# An antibody Fv against a Thiofilum LprI family protein

An aspartate sits on a helix, among other acidic side chains and one turn from a lysine. It belongs to our target, a lysozyme inhibitor LprI family protein from Thiofilum. Every structure and binding effect here is a prediction and may be mistaken.

Target: MRILWGGLLWLTLSSYAGAANLNCTEIEKFSDDDSAIDLCLKQANDTLNRNYEQLQKRYKTSREKSTALLNMQIAWLALREAQCDLAGYNAQTKNSLMRTAQRCVVKMTLKRAHELREMP

Starting Fv: VH: EVQLVESGGGLVQPGGSLRLSCAASGYTFLFRYVHWVRQAPGKGLEWVARVYPLRGKTSYNQKFKGRFTLSVDNSKNTAYLQMNSLRAEDTAVYYCARDSMDWWGQGTLVTVSS VL: DIQMTQSPSSLSASVGDRVTITCRSSQSLDYSKGNNRLHWYQQKPGKAPKLLIYTVSYLESGVPSRFSGSGSGTDFTLTISSLQPEDFATYFCSQSNSDSITFGQGTKVEIK

Folding the sequences together gives this model.
């Protein structure tokens, strides 16, 4: 299609200067880029929350399903925190602890967002 | 549609108190940060505090710690800013905003004047 | 706290002009936790601020490509490549590297 810097299209619609959409499923390719990791954290959490909100709307008329959905999400958030803390502590160096934990959060969150999108 | 609606502003005397509310709708309140940011007339933006509603964990601009308290009522999807010992310099429009401040409410005016 | 200082405080420009606004932090934003969490906001009179750029250079959805951001460490810039009538507003930078978020004092962009 169009590929540019400085105002012409190289990916999609009108985000041509100063930014491009990152493929956050490939977060390991950006392991030394803290700004890319931060952007991916934002995007992954936004996607997770949007997909959760769709389920919330779908289950709105069932108190039982709504309660189960909330409890499931709270439990999953606790799992993500604990699992990614462990991943960070298993990092090869203390200097890479935070980045390893953050990449873990990105990967788990994108996978979970996909799972939420596919729930009945 | 995402909405953040601030309320509770008004005229108050120095030394008085007000409680501001930020009512959220159109998204899941529990899982997104809420910030309070203020702007004195003709001046810039000043961050006041934030809370993560799921855990109730707060962080404050140290300037306001002890006078302002941020809390949530998750059953009402509402954040509250309790402001005590108000001074003339606290006169401002108070905004709530969520997460990375990608969405803001319309603001509520607080006037501290004799 | 990390103090943010913008320059200039105001400017007058014509439609089509290139506009550059600078933001300087009192401490480097180049540290391993939250590297360069520097954001830009636009505010029109009587309205709430609107996020333009997240983390130095990433445009929010719906922000025109004439806006761009750059910088690192202590020095950051917002550039509007060709000023449009709807761009006359006040612009703020902010940092979220520390637990306490701070804003620059703002730059008012006025029509000449």
């Amino acid at each position: 299609m169009r590929i540019l810097w400085g105002g012409l299209l190289w990916l999609t619609l009108s985000s041509y200067a100063g930014a491009a959409n990152l493929n956050c499923t490939e977060i390991e390719k950006f392991s030394d880029d803290d700004s890319a990791i931060d952007l991916c954290l934002k995007q992954a959490n936004d996607t997770l929350n949007r997909n959760y909100e769709q389920l919330q709307k779908r289950y709105k008329t069932s108190r039982e399903k709504s309660t189960a959905l909330l409890n499931m999400q709270i439990a999953w958030l606790a799992l993500r925190e604990a699992q990614c803390d462990l991943a960070g502590y298993n990092a090869q160096t203390k200097n890479s602890l935070m980045r390893t934990a953050q990449r873990c959060v990105v990967k788990m969150t994108l996978k979970r967002a996909h799972e939420l999108r596919e729930m009945p | 549609e995402v909405q953040l609606v601030e309320s509770g502003g008004g005229l108050v005397q120095p030394g008085g108190s007000l409680r501001l509310s930020c009512a959220a709708s159109g998204y899941t309140f529990l899982f997104r940060y809420v910030h309070w940011v203020r702007q004195a007339p003709g001046k810039g933006l000043e961050w006041v505090a934030r809370v993560y509603p799921l855990r109730g964990k707060t962080s404050y601009n140290q300037k306001f710690k002890g006078r302002f308290t941020l809390s949530v009522d998750n059953s009402k999807n509402t954040a509250y800013l309790q402001m005590n010992s108000l001074r003339a310099e606290d006169t401002a429009v108070y905004y709530c905003a969520r997460d990375s401040m990608d969405w803001w409410g319309q603001g509520t005016l607080v006037t501290v004047s004799s | 706290d990390i103090q943010m200082t913008q320059s200039p405080s105001s400017l007058s420009a014509s439609v089509g002009d290139r506009v550059t606004i600078t933001c300087r932090s009192s401490q480097s934003l180049d540290y391993s936790k939250g590297n360069n969490r520097l954001h830009w906001y636009q505010q029109k009179p009587g309205k709430a601020p609107k996020l333009l750029i997240y983390t130095v250079s990433y445009l929010e959805s719906g922000v025109p490509s004439r806006f761009s951001g750059s910088g690192s460490g202590t020095d950051f810039t917002l550039t509007i490549s060709s000023l449009q009538p709807e761009d006359f507003a006040t612009y703020f930078c902010s940092q979220s590297n520390s637990d306490s978020i701070t804003f620059g004092q703002g730059t008012k962009v006025e029509i000449k």

Each chain is numbered sequentially. H: and L: mark the antibody's heavy and light chains, and unprefixed residues, like that aspartate, D38, are the target's. Each mutant is compared with the working design, the best so far.

## The heavy-chain loops and CDR-L2

Q: Is the H:F31E, H:Y52R mutant a weaker or stronger partner for the target?

A: Weaker, the prediction suggests. H:F31 rests against Y52, Q73 and L77, while H:Y52 only grazes L77. The mutant has no reliable pose, but charges plausibly suit this largely nonpolar patch poorly.

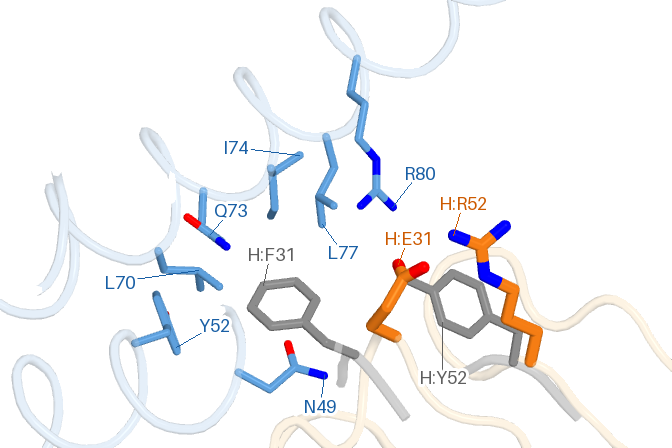
H:F31E and H:Y52R, laid onto the earlier pose near Y52, Q73 and L77, with old side chains gray, new ones orange and target residues blue. Each close-up shows one of several predicted models, with close polar atoms joined by dashes; the text follows the consensus of the predictions, so the two can differ.

Q: Do H:T28K and L:L59Y undermine what the working design does well?

A: Yes, they are predicted to. H:T28 lies against Y52 and hydrogen-bonds to Q56 and, through backbone, E53, whereas L:L59 has no lasting contact. Lysine may fit threonine's niche badly, though the mutant's placement is uncertain.

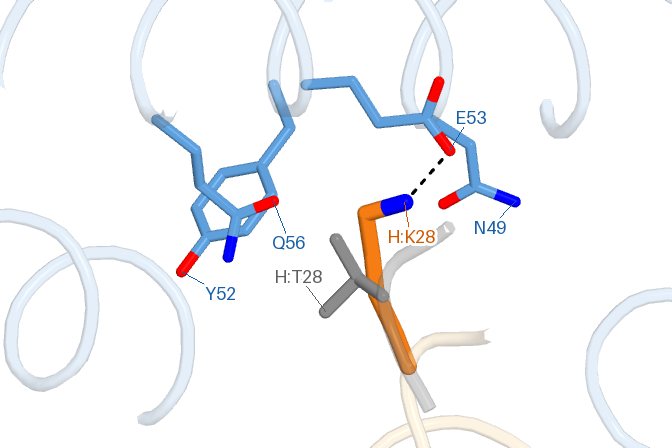
H:T28K with N49, Y52, E53 and Q56.

Q: Will the target be bound less tightly after H:D102E?

A: Yes, less tightly, as modelled. H:D102 sits near the like-charged D46, and glutamate lengthens the side chain while keeping that charge. No dependable pose emerges to show the cause.

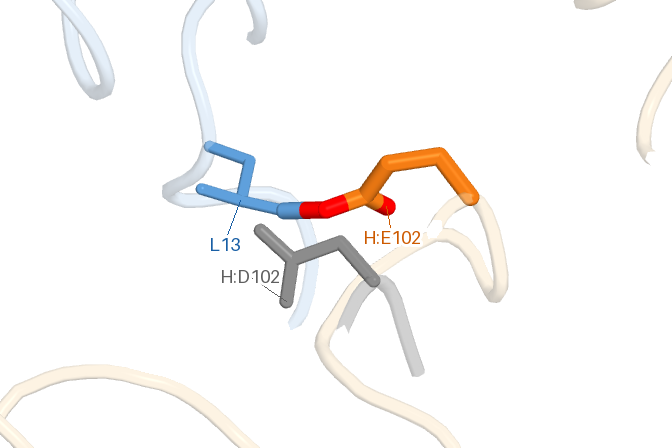
H:D102E with L13.

## The light-chain loops

Q: Do L:S32G and L:Y58F make a weaker or stronger partner?

A: Weaker, by prediction. L:S32 brushes D34 and R99, and L:Y58 covers S35 and L39. Both mutations remove a hydroxyl, but with the pose unresolved we cannot apportion the loss.

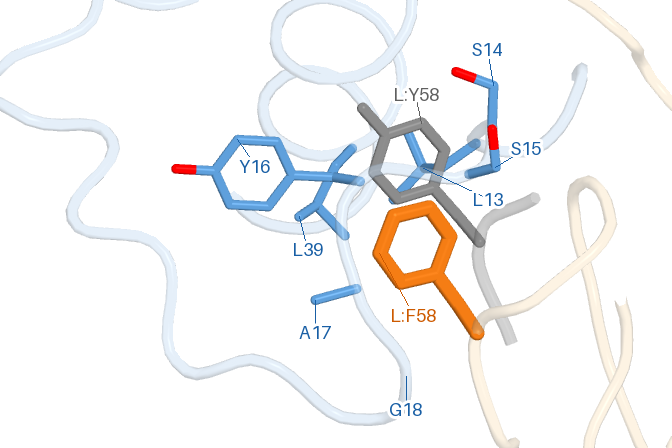
L:Y58F with Y16, A17, G18 and L39.

Q: Does L:S57Y undermine the working design?

A: No, it is predicted to build on it, and is carried forward. Serine hardly reaches G18, whereas tyrosine settles against S35, and L:T55 gains a backbone hydrogen bond to S35. The larger ring probably steadies CDR-L2 against the helix.

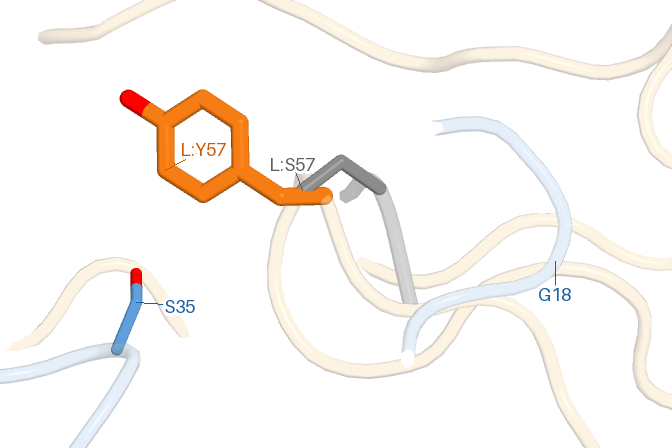
L:S57Y with G18 and S35.

Q: Is the grip looser after L:Y31S and L:Y57S?

A: Yes, the computed grip loosens. L:31 makes no steady contact as either residue. Restoring serine at L:57 gives up the S35 contact, the pose shifts, and L:T55 loses its backbone bond, which supports our reading of the ring.

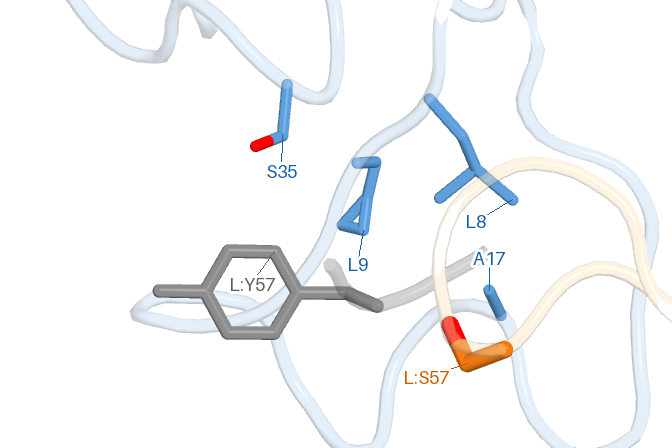
L:Y57S with A17 and S35.

Q: Is the L:N35T mutant weaker or stronger?

A: Much weaker, the model suggests. Asparagine's backbone hydrogen bond to D34 gives way to threonine touching D34 and hydrogen-bonding to D38, while H:T28 gains a bond to E53. These contacts do not explain the drop.

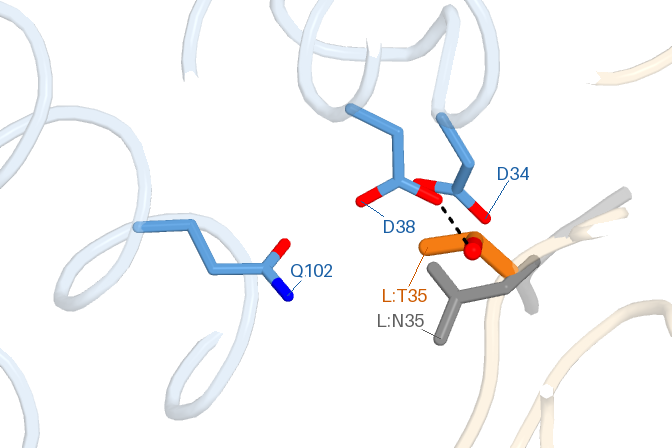
L:N35T with D34, D38 and Q102.

Q: Do L:Y31R and L:S98R erode the working design's hold?

A: No, they improve the predicted hold, and both stay. Where tyrosine made no steady contact, L:R31 forms salt bridges with D34 and D38 and hydrogen-bonds to Q102. L:T55 also gains a bond to D38. L:98 stays clear of the target, so matching charge at L:31 is the likelier reason, though this pair cannot prove it.

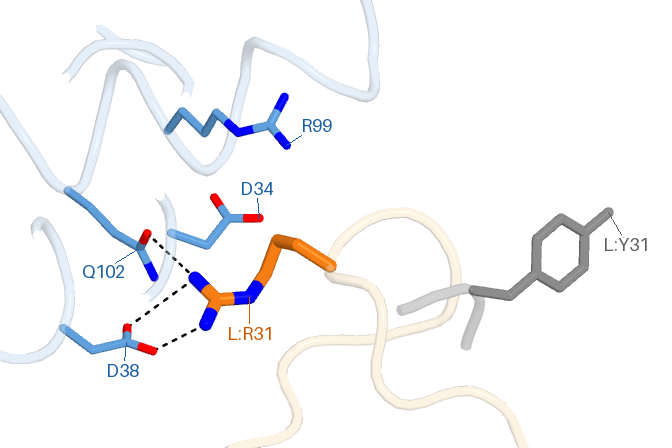
L:Y31R with D34, D38, R99 and Q102, the old binder laid onto the new pose.

Q: Will binding be less tight after L:Y58N?

A: Yes, it is expected to be far less tight. The tyrosine now spans L22, S35, A36 and L39. Asparagine yields no trustworthy pose, and is presumably too small and polar for that mostly hydrophobic surface.

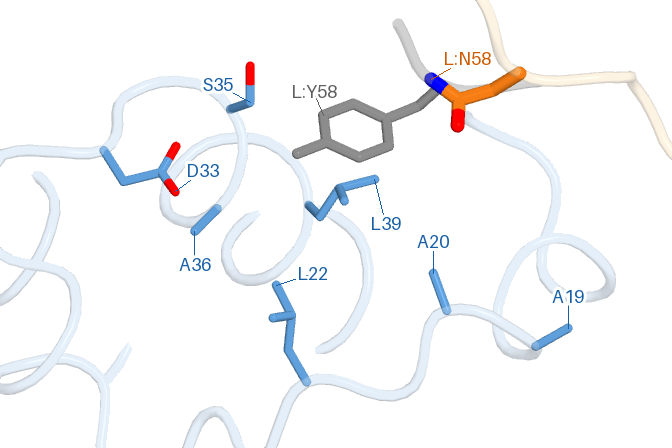
L:Y58N with L22, S35, A36 and L39.

## CDR-H1, CDR-L1 and CDR-L2

Q: Do H:R32Y and L:T55S give a weaker or stronger partner?

A: Stronger, as computed, and both join the working design. H:32 trades salt bridges with D46 and E53 for hydrogen bonds to D46 and N49, while L:S55 keeps threonine's bonds to S35 and D38. H:F31 reaches N49 and H:D102 pairs with K42, although H:T28 loses its hydrogen bonds and H:S100 leaves K42. A better overall fit may outweigh the lost salt bridges, but neither mutation is tested alone.

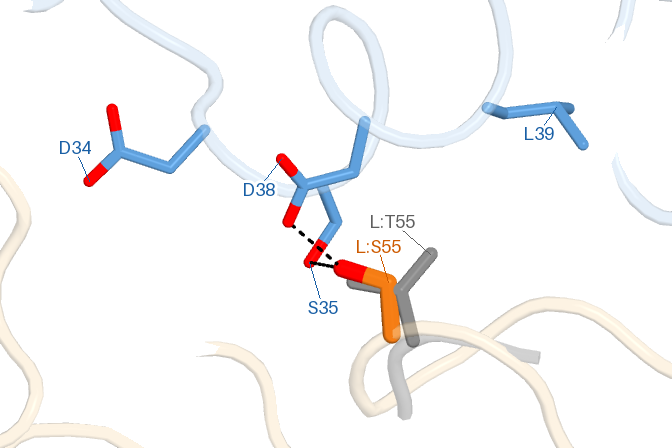
L:T55S with D34, S35, D38 and L39.

Q: Do H:Y27K and L:N35I undercut the working design?

A: Yes, severely, in the prediction. H:Y27 only skims E53, while L:N35 now touches M98 and hydrogen-bonds to Q102. Isoleucine's side chain cannot make that bond, though the mutant's pose is too uncertain to confirm a cause.

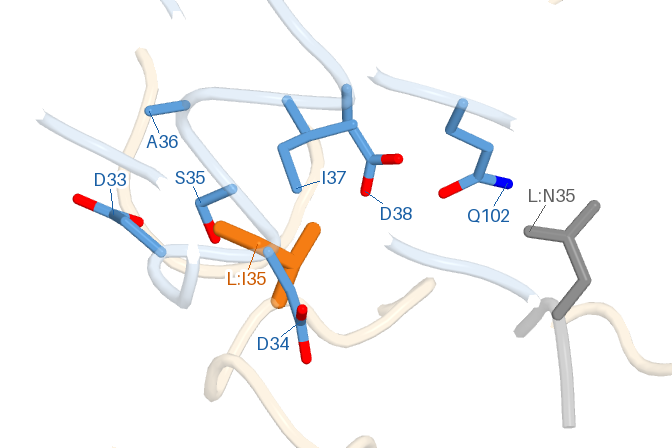
L:N35I, laid onto the earlier pose near D34, D38 and Q102.

Q: Is the target held less tightly after L:R31F?

A: Yes, far less tightly, as modelled. Phenylalanine lies against D34, I37, D38 and Q102, but loses arginine's salt bridge to D38 and hydrogen bonds to D34 and Q102. L:Y54 also loses its bond to the D38 backbone. This lone mutation suggests that bulk cannot replace charge and hydrogen bonding here.

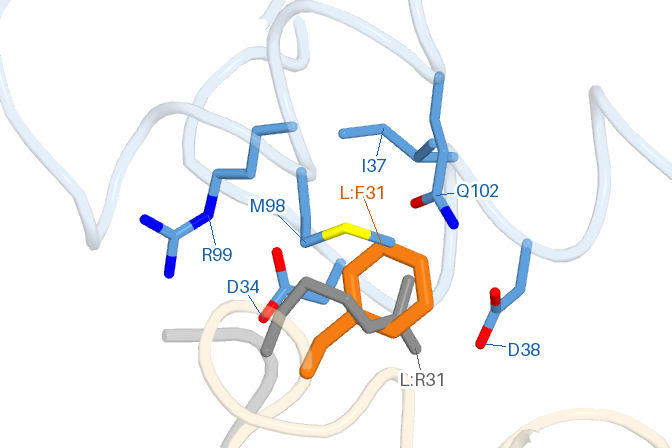
L:R31F with D34, I37, D38 and Q102.

Q: Is the L:R37H, L:S55R mutant weaker or stronger?

A: Far weaker, by prediction, and it cannot be placed reliably. L:R37 forms a salt bridge with D38, and L:S55 hydrogen-bonds to S35 and D38. Histidine is shorter than arginine and mostly neutral, while arginine may crowd serine's space.

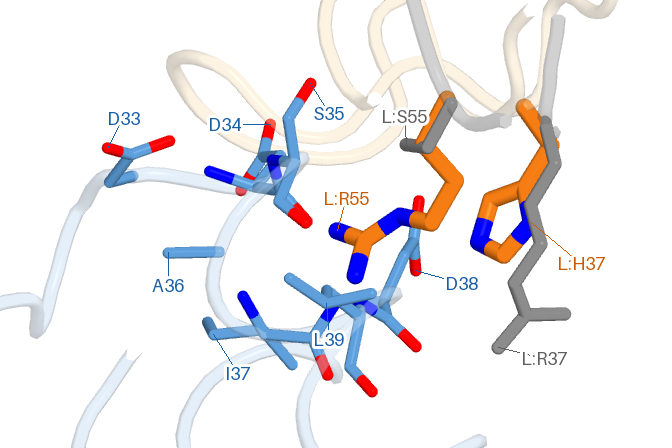
L:S55R and L:R37H, laid onto the earlier pose near S35 and D38.

## Along the target's helices

Q: Do L:D30L and L:Y58V undermine the working design?

A: Yes, the predicted damage is large. Leucine removes a like-charge contact with D34 but also a salt bridge with R99. Valine keeps S35 and L39 yet misses A36, and L:Y54 loses its D38 backbone bond. New links from L:R31 to D34 and L:Y57 to D33 apparently fail to compensate.

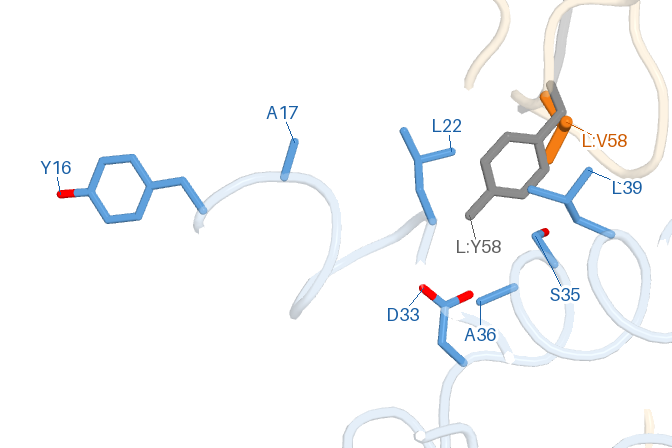
L:Y58V with S35, A36 and L39.

Q: Will the hold slacken after H:Y27N and L:S32V?

A: Yes, the computed hold slackens greatly. H:27 still grazes E53 and L:32 still meets N95, so their own contacts explain little. H:T28 leaves Y52 and H:Y32 loses its N49 bond, hinting that CDR-H1 is disturbed.

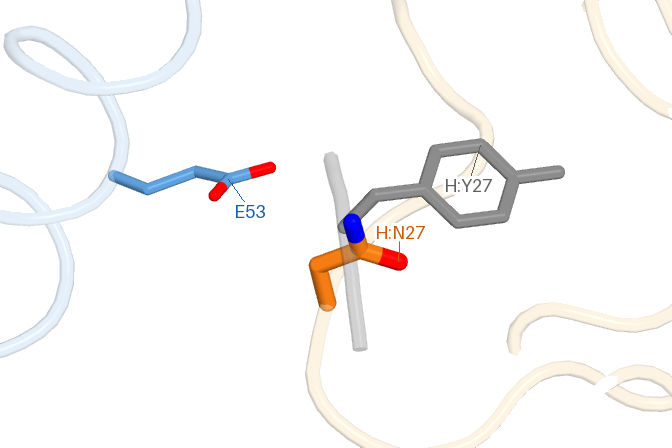
H:Y27N with E53.

Q: Do H:F31L and L:Y58F make a weaker or stronger partner?

A: Much weaker, the model indicates. Leucine keeps Y52, Q73 and L77 but loses N49, and phenylalanine exchanges A36 for A19. The pose shifts, and although L:E60 gains a salt bridge with K42, H:Y32 loses its N49 bond. Either conservative mutation could be responsible.

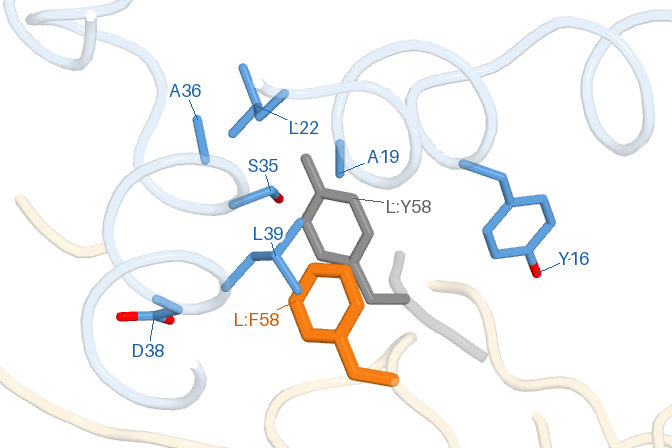
L:Y58F with A19, S35, A36 and L39.

Q: Do L:N35L and L:Y54K undermine the working design?

A: Yes, they are predicted to do so badly. Leucine loses asparagine's Q102 bond and M98 contact. Framework residue L:Y54 lies along D38, L39 and K42 and bonds to the D38 backbone, whereas lysine scarcely reaches the like-charged K42. L:R31 also loses its Q102 bond, so the damage seems to spread.

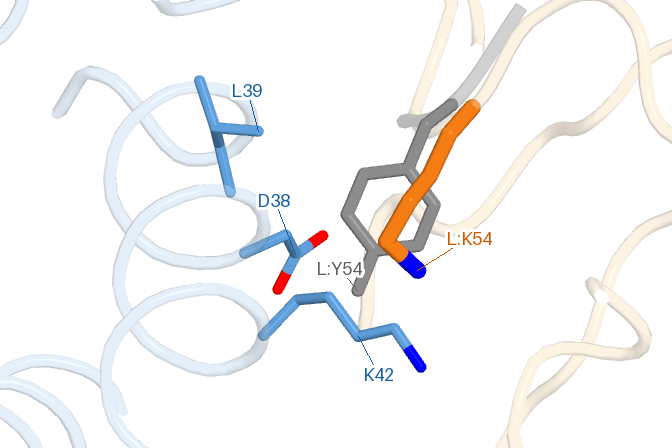
L:Y54K with D38, L39 and K42.

## The whole interface

The best design carries H:R32Y, L:Y31R, L:T55S, L:S57Y and L:S98R, and is predicted to bind far better than the start, with a confidently modelled interface.

Final Fv: VH: EVQLVESGGGLVQPGGSLRLSCAASGYTFLFYYVHWVRQAPGKGLEWVARVYPLRGKTSYNQKFKGRFTLSVDNSKNTAYLQMNSLRAEDTAVYYCARDSMDWWGQGTLVTVSS VL: DIQMTQSPSSLSASVGDRVTITCRSSQSLDRSKGNNRLHWYQQKPGKAPKLLIYSVYYLESGVPSRFSGSGSGTDFTLTISSLQPEDFATYFCSQSNRDSITFGQGTKVEIK

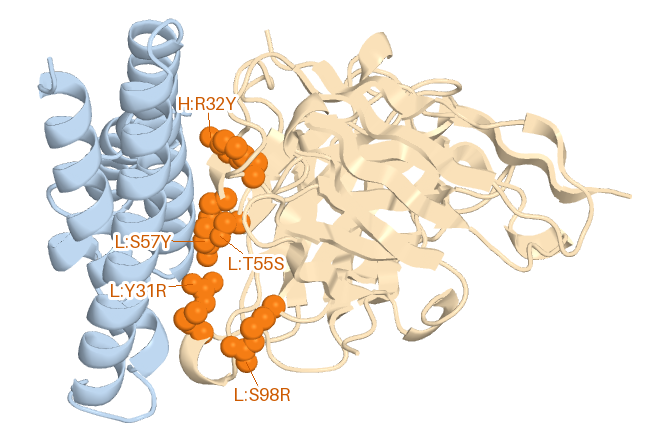
The final complex, target pale blue and binder pale orange, with side chains that differ from the start as orange spheres.

Around D38, the predictions favor arginines at L:31 and L:37, a small hydroxyl side chain at L:55, and asparagine at L:35 beside Q102. Along the helix from S35 to K42, they favor tyrosines at L:54, L:57 and L:58. On the heavy chain, the favored design sets H:F31 against Y52 and L77, H:Y32 against D46 and N49, and H:D102 against K42. Single mutations support L:R31, L:N35, L:Y57, L:Y58 and H:D102, while the other preferences rest on pairs.

The predictions argue against shrinking the interface aromatics, putting charge on the nonpolar patches, or replacing the polar residues of CDR-L1 with hydrophobic ones. Even modest swaps, such as aspartate to glutamate at H:102, can weaken the modelled binding.